# Side-chain replacements in a minibinder against a NO VEIN C-terminal domain protein

A surface that mixes greasy and charged groups poses a chemical problem: a binder must cover the nonpolar parts without stranding polar groups away from water. This site, on the Protein NO VEIN C-terminal domain-containing protein from Betaproteobacteria, is such a surface, with prolines, methionines and aromatic rings among lysines and arginines.

Target sequence: MIALSPGIAYGCFNLLRLADEHPMPFQQLRSELPRQGGMEVGRLLEVAQELHWLRANDCGIAVLTPAGARLLGIDLDYLKLRQALLDYVETIRPPWIKNAIDGRLKVLSFSPTEVAQSLIEAELARGYENDVVHFWDRLAAIARGLRNAELGEIGREGERLTLAFERERTGREPKWRSVESNSDGYDVLSVASASDLQQLPIEVKASRMGMRGTFHLTRNEWDATELMPLHQFHLWDLSKNGSPTLAVVSRPEVGEHVSLDVGEGQWGEVVIPFATFAPLFERTVGHGARLGCADSH

The starting binder was a three-helix protein of 87 residues: SDDDEDDEELLEEYEEQFEKLDEEFEEIIKEKDKDEAIEELDELLEEILKLFQEVRNEGNPKLYELMFDIQDFYYAAEAYRNMLKRQ

The predicted pose of the binder on its target:
Amino acid sequence: MIALSPGIAYGCFNLLRLADEHPMPFQQLRSELPRQGGMEVGRLLEVAQELHWLRANDCGIAVLTPAGARLLGIDLDYLKLRQALLDYVETIRPPWIKNAIDGRLKVLSFSPTEVAQSLIEAELARGYENDVVHFWDRLAAIARGLRNAELGEIGREGERLTLAFERERTGREPKWRSVESNSDGYDVLSVASASDLQQLPIEVKASRMGMRGTFHLTRNEWDATELMPLHQFHLWDLSKNGSPTLAVVSRPEVGEHVSLDVGEGQWGEVVIPFATFAPLFERTVGHGARLGCADSH
Amino acid sequence: SDDDEDDEELLEEYEEQFEKLDEEFEEIIKEKDKDEAIEELDELLEEILKLFQEVRNEGNPKLYELMFDIQDFYYAAEAYRNMLKRQ
């Protein structure tokens, strides 16, 4: 992962200026200008390309993209750095961006030191001027969009794993209800067994944090289970790449943790750690969980 | 250090500390007394943040994946503690 330090950012600015003023082949930039502002030009070229500021045309000449030209056209360095930080966030989607939902203090505290230094040099770490506040509001909006997209991707990965697990268990194709309709209160419809076709609704929860993670259960999701006697939860631990593990958790087992909200009368959402059901992962992790890979079907 | 072996040893040392905090979290969620669990979670959150800052202060990009895993754990533990407080 790139950390957009002040040195890398300013090195890129100088590289863009050079490429704009002196069109030359991309390979010539790499070989004849070994360092820019103390940074290797090869590294700066990689960053400028990844952030879509610079590209090679059909003749191999380094040319600015529209984003690179816009960046270079900003007069003041601290304003250039603000725009570079926005381009970085939108392109790289750094893990620290989620902190922007909670405000600038958390971003400064939880970002890499090099990134925090870039924010300081962009004159964003302090002050209440409208442009400063607007920058942080924009980061928060980006962070909310990225969080929603990431949660959607993790959820779909878990649903695909459940479909594969249920297909193997029953020998039948389960129905992907969350793709067809979000109003059902569950994600997958299976059957009780290969020989018992009674409907088995499944709610799927997944986490890339595994046992360190939590899942959220809304009141609507919980209430929907009251009319579904076979309902179960599939909890997918996705923390180990290529080695997903599954806990199959019954409604009564989850219900032991829902009653914790009685203090406010009517709860809207609960947070339950995956580790709450750790023994069930040990019992249900068999060979079926490894069949999330395509090779086994 | 420029040596990949030094970085890998450092990573393993921090991962071991992270695993101890994970074990502590697992023990806390078994606690039946809500007020006791909240108190223990407050202490755990301080320990997680301390570990995060130690890893961050290394300034080593090879540790960034671990650093963000620790951050995510902080948020998960905090969400659970806040849920208990709302009861």

All structures here were modeled, so every effect on binding is a prediction, not a measurement. A script chose the replacements, and each variant was compared with the template, the best design up to that point.

## Arg56Leu

Replacing Arg56 in the binder's second helix with leucine lowered predicted affinity. The arginine had hydrogen-bonded to the backbone of the target's Leu108 and Ser111, which a leucine side chain cannot do. The variant could not be placed reliably on the target, suggesting that those bonds helped fix the binder's position. The starting design remained the template.

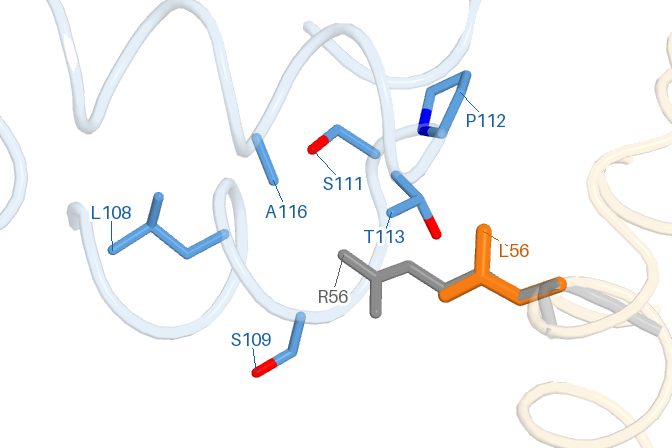
Arg56Leu laid onto the earlier pose near the target's Leu108 and Ser111, with the old side chain gray, the new one orange and target residues blue. Dashes in these pictures mark polar contacts in a single prediction; the text counts only contacts that most of the models share.

## Arg56Val and Met67Ile

This variant was predicted to bind far more weakly and was discarded. Its position on the target was again uncertain. Valine could not supply the arginine's hydrogen bonds either, and Met67, in the third helix, had rested against the target's Pro112. A stiffer, branched isoleucine may have added to the damage, but its share could not be separated.

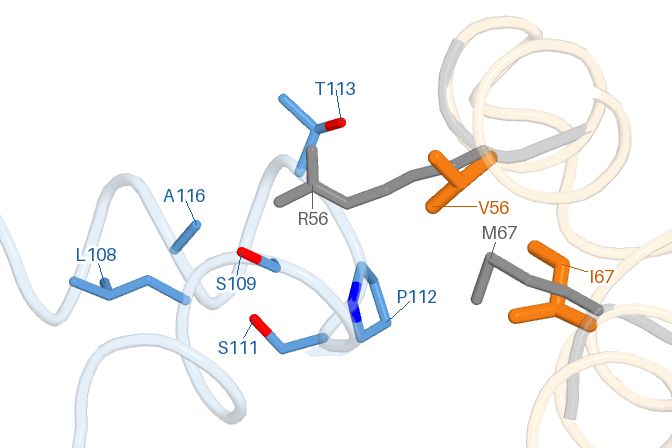
Arg56Val and Met67Ile laid onto the earlier pose, with the target's Leu108, Ser111 and Pro112.

## Glu12Lys

Reversing this charge in the first helix left computed binding about the same. Neither side chain made lasting contact with the target, which probably explains the indifference. The template kept Glu12.

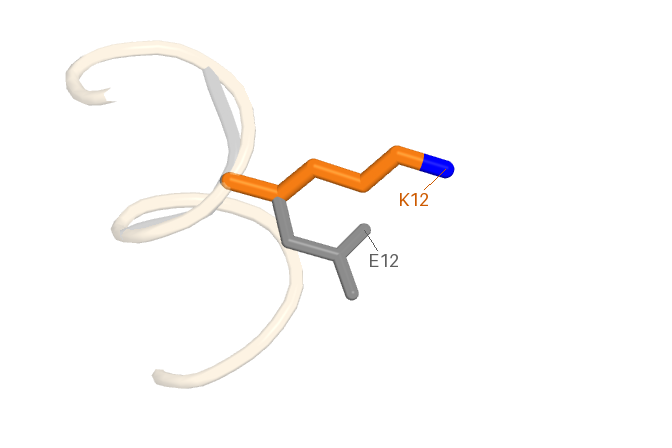
Glu12Lys, with no target residue close enough to be drawn.

## Phe18Lys and Phe52Tyr

Predicted affinity fell sharply with this pair, and it was dropped. Phe18 had lain against the target's Arg212, and Phe52, in the second helix, against its Phe110. Lysine might have repelled the arginine, or tyrosine's hydroxyl might have suited a nonpolar contact poorly. With no dependable model of the complex, neither explanation could be checked.

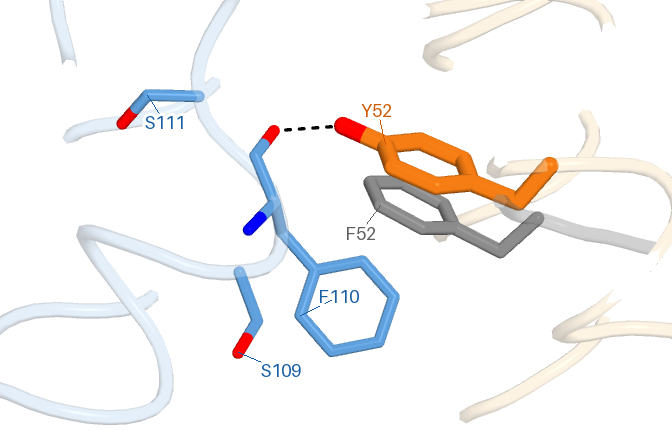
Phe52Tyr beside the target's Ser109, Phe110 and Ser111.

## Phe73Leu

With leucine at position 73 in the third helix, the binder was predicted to bind more tightly. Phe73 had leaned on the target's Arg212, whereas leucine made no persistent contact. The binder's Phe25 and Ile29 also lost touch with the target's Pro273. These losses did not explain the gain, although a smaller side chain may have let the helices settle differently. This variant became the template.

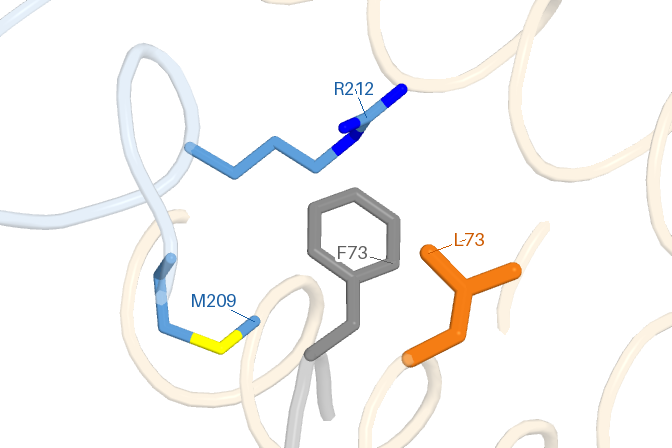
Phe73Leu near the target's Met209 and Arg212.

## Tyr74Phe and Tyr75Phe

Removing the hydroxyls from these neighboring third-helix rings raised computed binding. Residue 74 stayed against the target's Phe110. Tyr75 had hydrogen-bonded to the target's Asn99 and Asp102; Phe75 gave up those bonds, kept nonpolar contact with Asn99 and Lys106, and also reached Phe110.

A hydrogen bond at an interface must repay the cost of taking its partners out of water, so fuller coverage of Phe110 may have been the better bargain. Neither replacement was tried alone, and both entered the template.

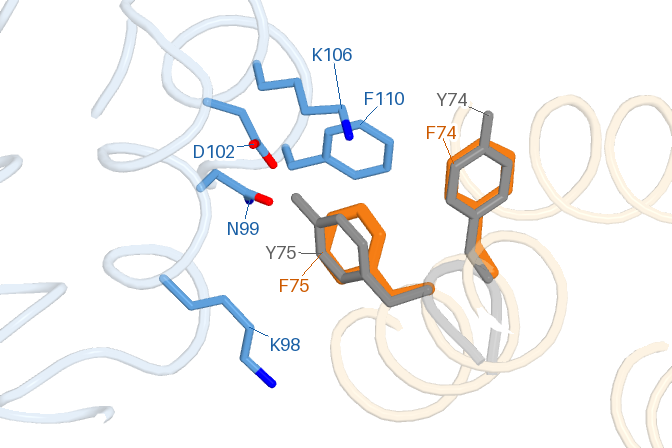
Tyr74Phe and Tyr75Phe with the target's Asn99, Asp102, Lys106 and Phe110.

## Ile29Trp and Met83Val

Together these replacements were expected to hurt binding. Ile29, in the first helix, had only grazed the target's Met211, Arg212 and Ala275, and tryptophan pressed against all of them. Near the end of the third helix, Val83 kept methionine's contact with the target's Pro273 and added Val271. The added contact did not account for the result, a reminder that touching more surface need not mean fitting better. The template was unchanged.

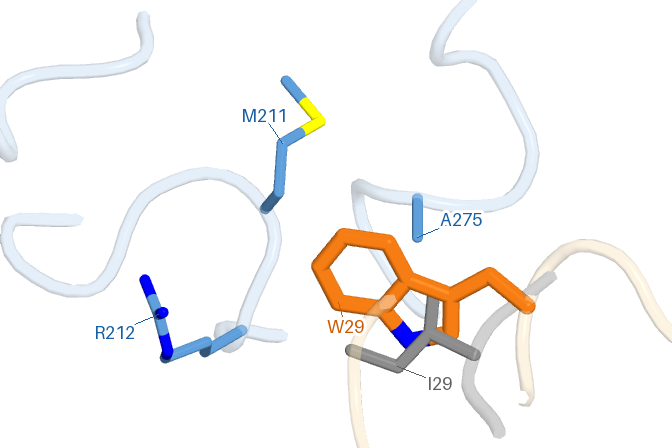
Ile29Trp beside the target's Met211, Arg212 and Ala275.

## Phe52Met and Gln87Lys

Computed binding dropped steeply, and this variant was set aside. No trustworthy bound arrangement emerged. Phe52 had met the target's Phe110 ring to ring, while the terminal Gln87 had merely brushed its Pro273. Trading a rigid ring for flexible methionine was therefore the likelier cause, though it was not isolated.

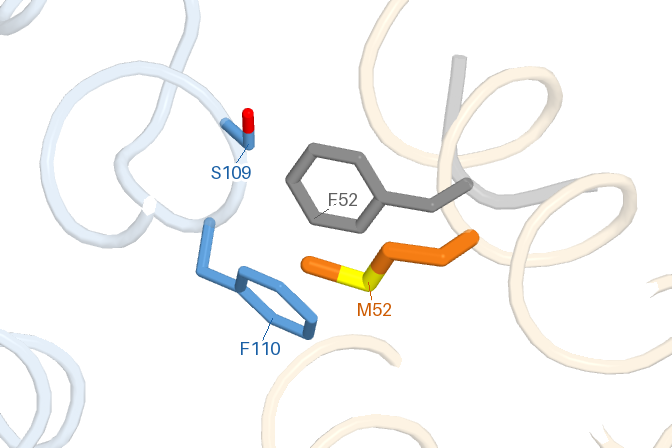
Phe52Met next to the target's Ser109 and Phe110.

## Met67Phe

Phenylalanine at position 67 made little difference to predicted affinity. It preserved methionine's contact with the target's Pro112 and extended to Ser111, while the binder's Gln71 gained a hydrogen bond to the backbone of the target's Phe110. There was apparently room for a ring but no clear reward, and Met67 stayed.

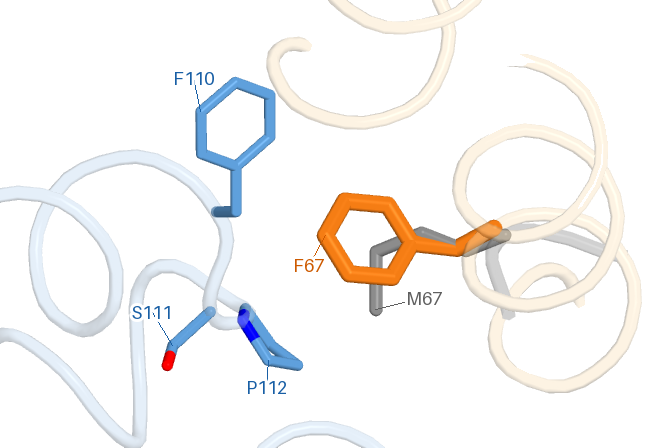
Met67Phe with the target's Phe110, Ser111 and Pro112.

## Phe52Ile and Phe74Gly

The binder carrying these replacements was predicted to bind more weakly. Ile52 still touched the target's Phe110, but Gly74 did not, and the binder's Phe75 lost that contact too. New hydrogen bonds from the binder's Gln53 and Gln71 to the backbone of the target's Ser109 and Phe110, respectively, did not compensate. Uncovering Phe110 plausibly mattered, as might glycine's tendency to loosen a helix. The template kept both phenylalanines.

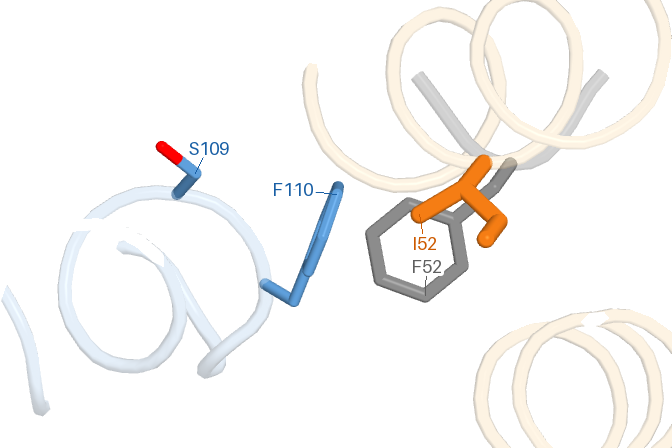
Phe52Ile near the target's Ser109 and Phe110.

## Phe25Gln and Met83Ile

Predicted affinity held roughly steady with this pair. In the first helix, Gln25 stayed against the target's Arg212, as phenylalanine had, and added a hydrogen bond to it. The binder's Asp22 and Glu26 also made new contacts with that arginine. Ile83 exchanged the target's Pro273 for Thr214 and Val271. Either both positions were tolerant or their effects canceled, and neither replacement was kept.

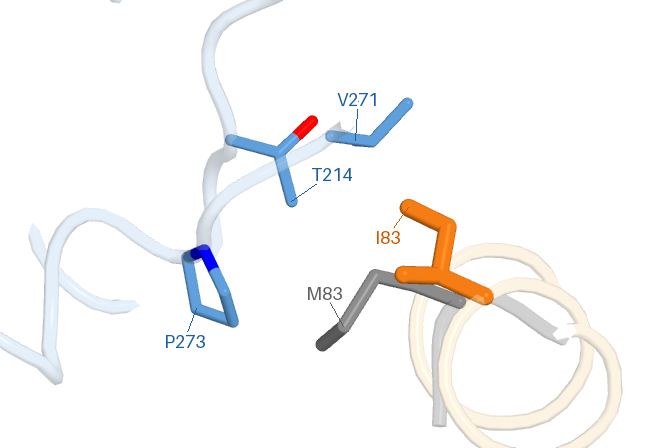
Met83Ile among the target's Thr214, Val271 and Pro273.

## Pro61Glu and Gln71Ala

These third-helix replacements were expected to help binding. Pro61 had made no regular contact, but glutamate formed a salt bridge with the target's Arg43. Gln71 had hydrogen-bonded to the target's Asn99 and Pro95 backbone and lain against Phe110; alanine only skimmed Phe110. Elsewhere, contacts shifted, and the binder's Glu78 lost its salt bridge to the target's Lys106.

The new charge pair may have helped, as may alanine's strong helix preference and the removal of a polar group from the interface. The credit could not be divided, and both were carried forward.

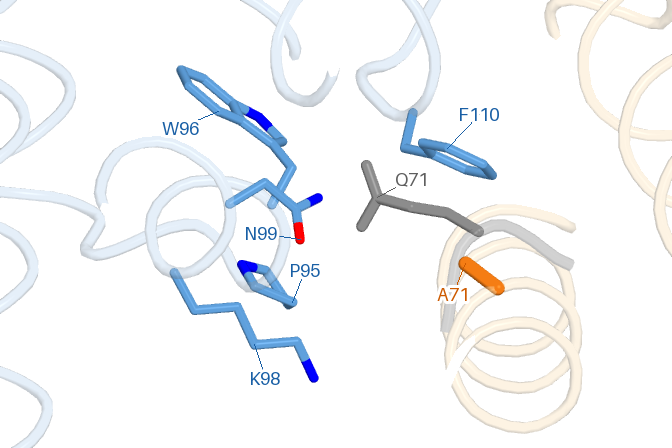
Gln71Ala with the target's Pro95, Asn99 and Phe110.

## Glu61Leu and Tyr80Ala

Predicted affinity was much lower for this variant. Leu61 could not form the salt bridge and made only glancing contact with the target's Met1 and Arg43. Tyr80, in the third helix, had rested on the target's Ala275, whereas alanine scarcely reached Pro273. Losing the charge pair, the large ring or both could explain the fall. The template retained Glu61 and Tyr80.

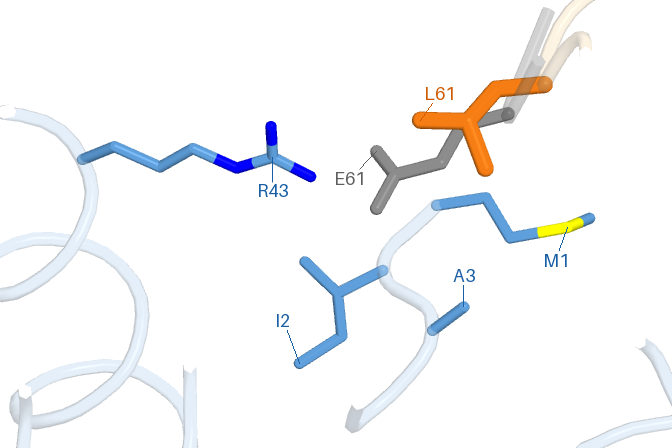
Glu61Leu near the target's Met1, Ala3 and Arg43.

## Ala79Glu

Computed binding went up when glutamate replaced this third-helix alanine. Ala79 had lightly touched the target's Pro273, and Glu79 had no steady partner, so direct contact did not explain the gain.

Instead, the first helix gathered around the target's Arg212: Glu26 formed a salt bridge with it, and Phe25 and Ile29 settled against it, while the binder's Leu73 drew away. The effect may have come from this rearrangement or from longer-range attraction to the target's basic residues. Glu79 joined the template.

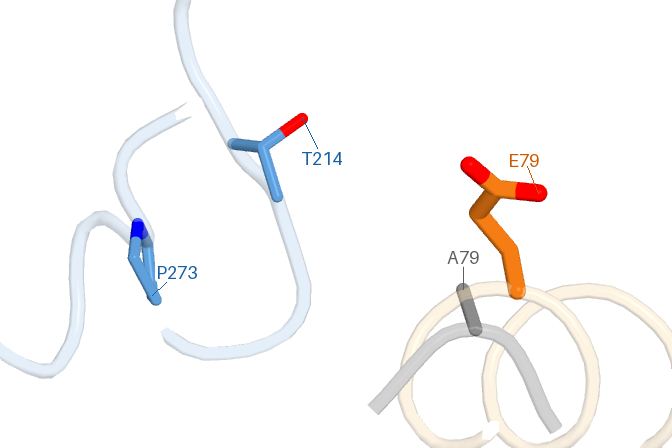
Ala79Glu near the target's Thr214 and Pro273.

## Tyr14Phe and Phe68Tyr

This pair had no appreciable effect on predicted affinity. Residue 14, in the first helix, stayed clear of the target in both forms. In the third helix, Tyr68 kept phenylalanine's contacts with the target's Pro95, Trp96 and Pro112 but lost Met1. That patch seemed to accept either ring, and the template was left alone.

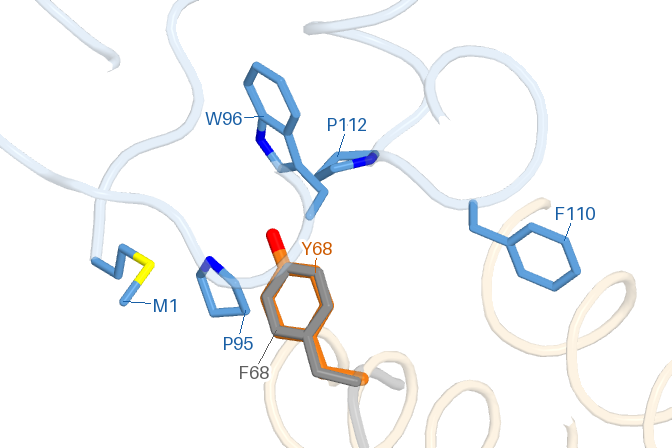
Phe68Tyr with the target's Met1, Pro95, Trp96 and Pro112.

## Asp22Asn and Tyr80Ile

With these replacements, the design was predicted to bind much more weakly. Neutral Asn22 still touched the target's Arg212 but lacked aspartate's salt bridge, and the binder's Glu26 and Ile29 lost their hold on that arginine as well. Tyr80 had lightly touched the target's Met211, Arg212, Pro273 and Ala275; isoleucine sat against Thr214 and Pro273. Disruption around Arg212 was a plausible cause, although both variants lacking Tyr80 fared badly. Neither replacement was adopted.

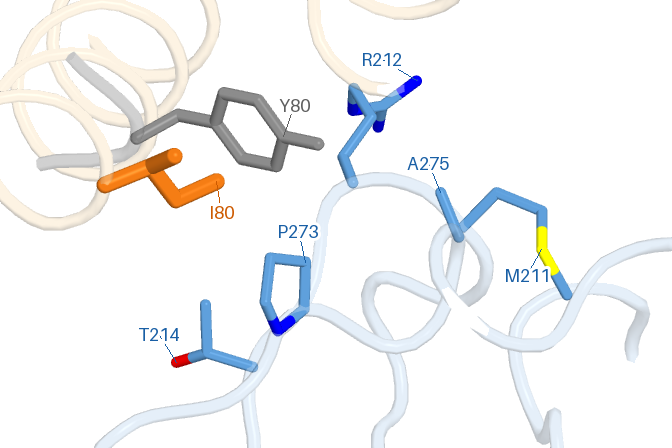
Tyr80Ile with the target's Met211, Arg212, Thr214, Pro273 and Ala275.

## The resulting design

The best design overall carried Pro61Glu, Gln71Ala, Phe73Leu, Tyr74Phe, Tyr75Phe and Ala79Glu, all in the third helix. It was predicted to bind far more tightly than the starting design, and its interface was modeled with confidence.

Final sequence: SDDDEDDEELLEEYEEQFEKLDEEFEEIIKEKDKDEAIEELDELLEEILKLFQEVRNEGNEKLYELMFDIADLFFAAEEYRNMLKRQ

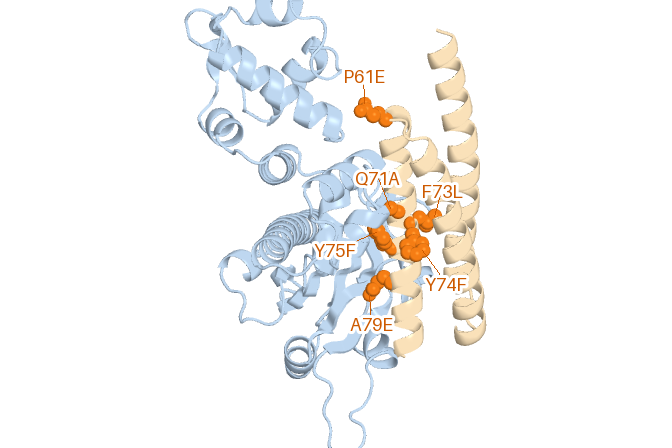
The final complex, with the target pale blue, the binder pale orange and side chains that differ from the start shown as orange spheres.

## What this target wants from a binder

The predictions favored nonpolar cover for the target's Phe110, supplied by the binder's Leu49, Phe52, Phe74 and Phe75. Beside it, the target's Pro95, Trp96 and Pro112 took an aromatic ring at binder position 68, while Pro112 also met Tyr64 and either methionine or phenylalanine at 67. Position 56 favored arginine, able to donate hydrogen bonds to the target's backbone.

Around that center, the favored design matched acids to the target's bases: binder Asp22 and Glu26 to Arg212, Glu61 to Arg43, and Asp72 to Lys98. It also had alanine at 71, leucine at 73 and glutamate at 79, none of which made close contact with the target.

The predictions argued most directly against swapping Arg56 for an aliphatic residue. On the less certain evidence of paired replacements, they also argued against giving up the phenylalanines at 52 and 74, neutralizing Asp22 or Glu61, shrinking Tyr80, or putting tryptophan at 29. Extra contacts and hydrogen bonds did not in themselves raise predicted affinity.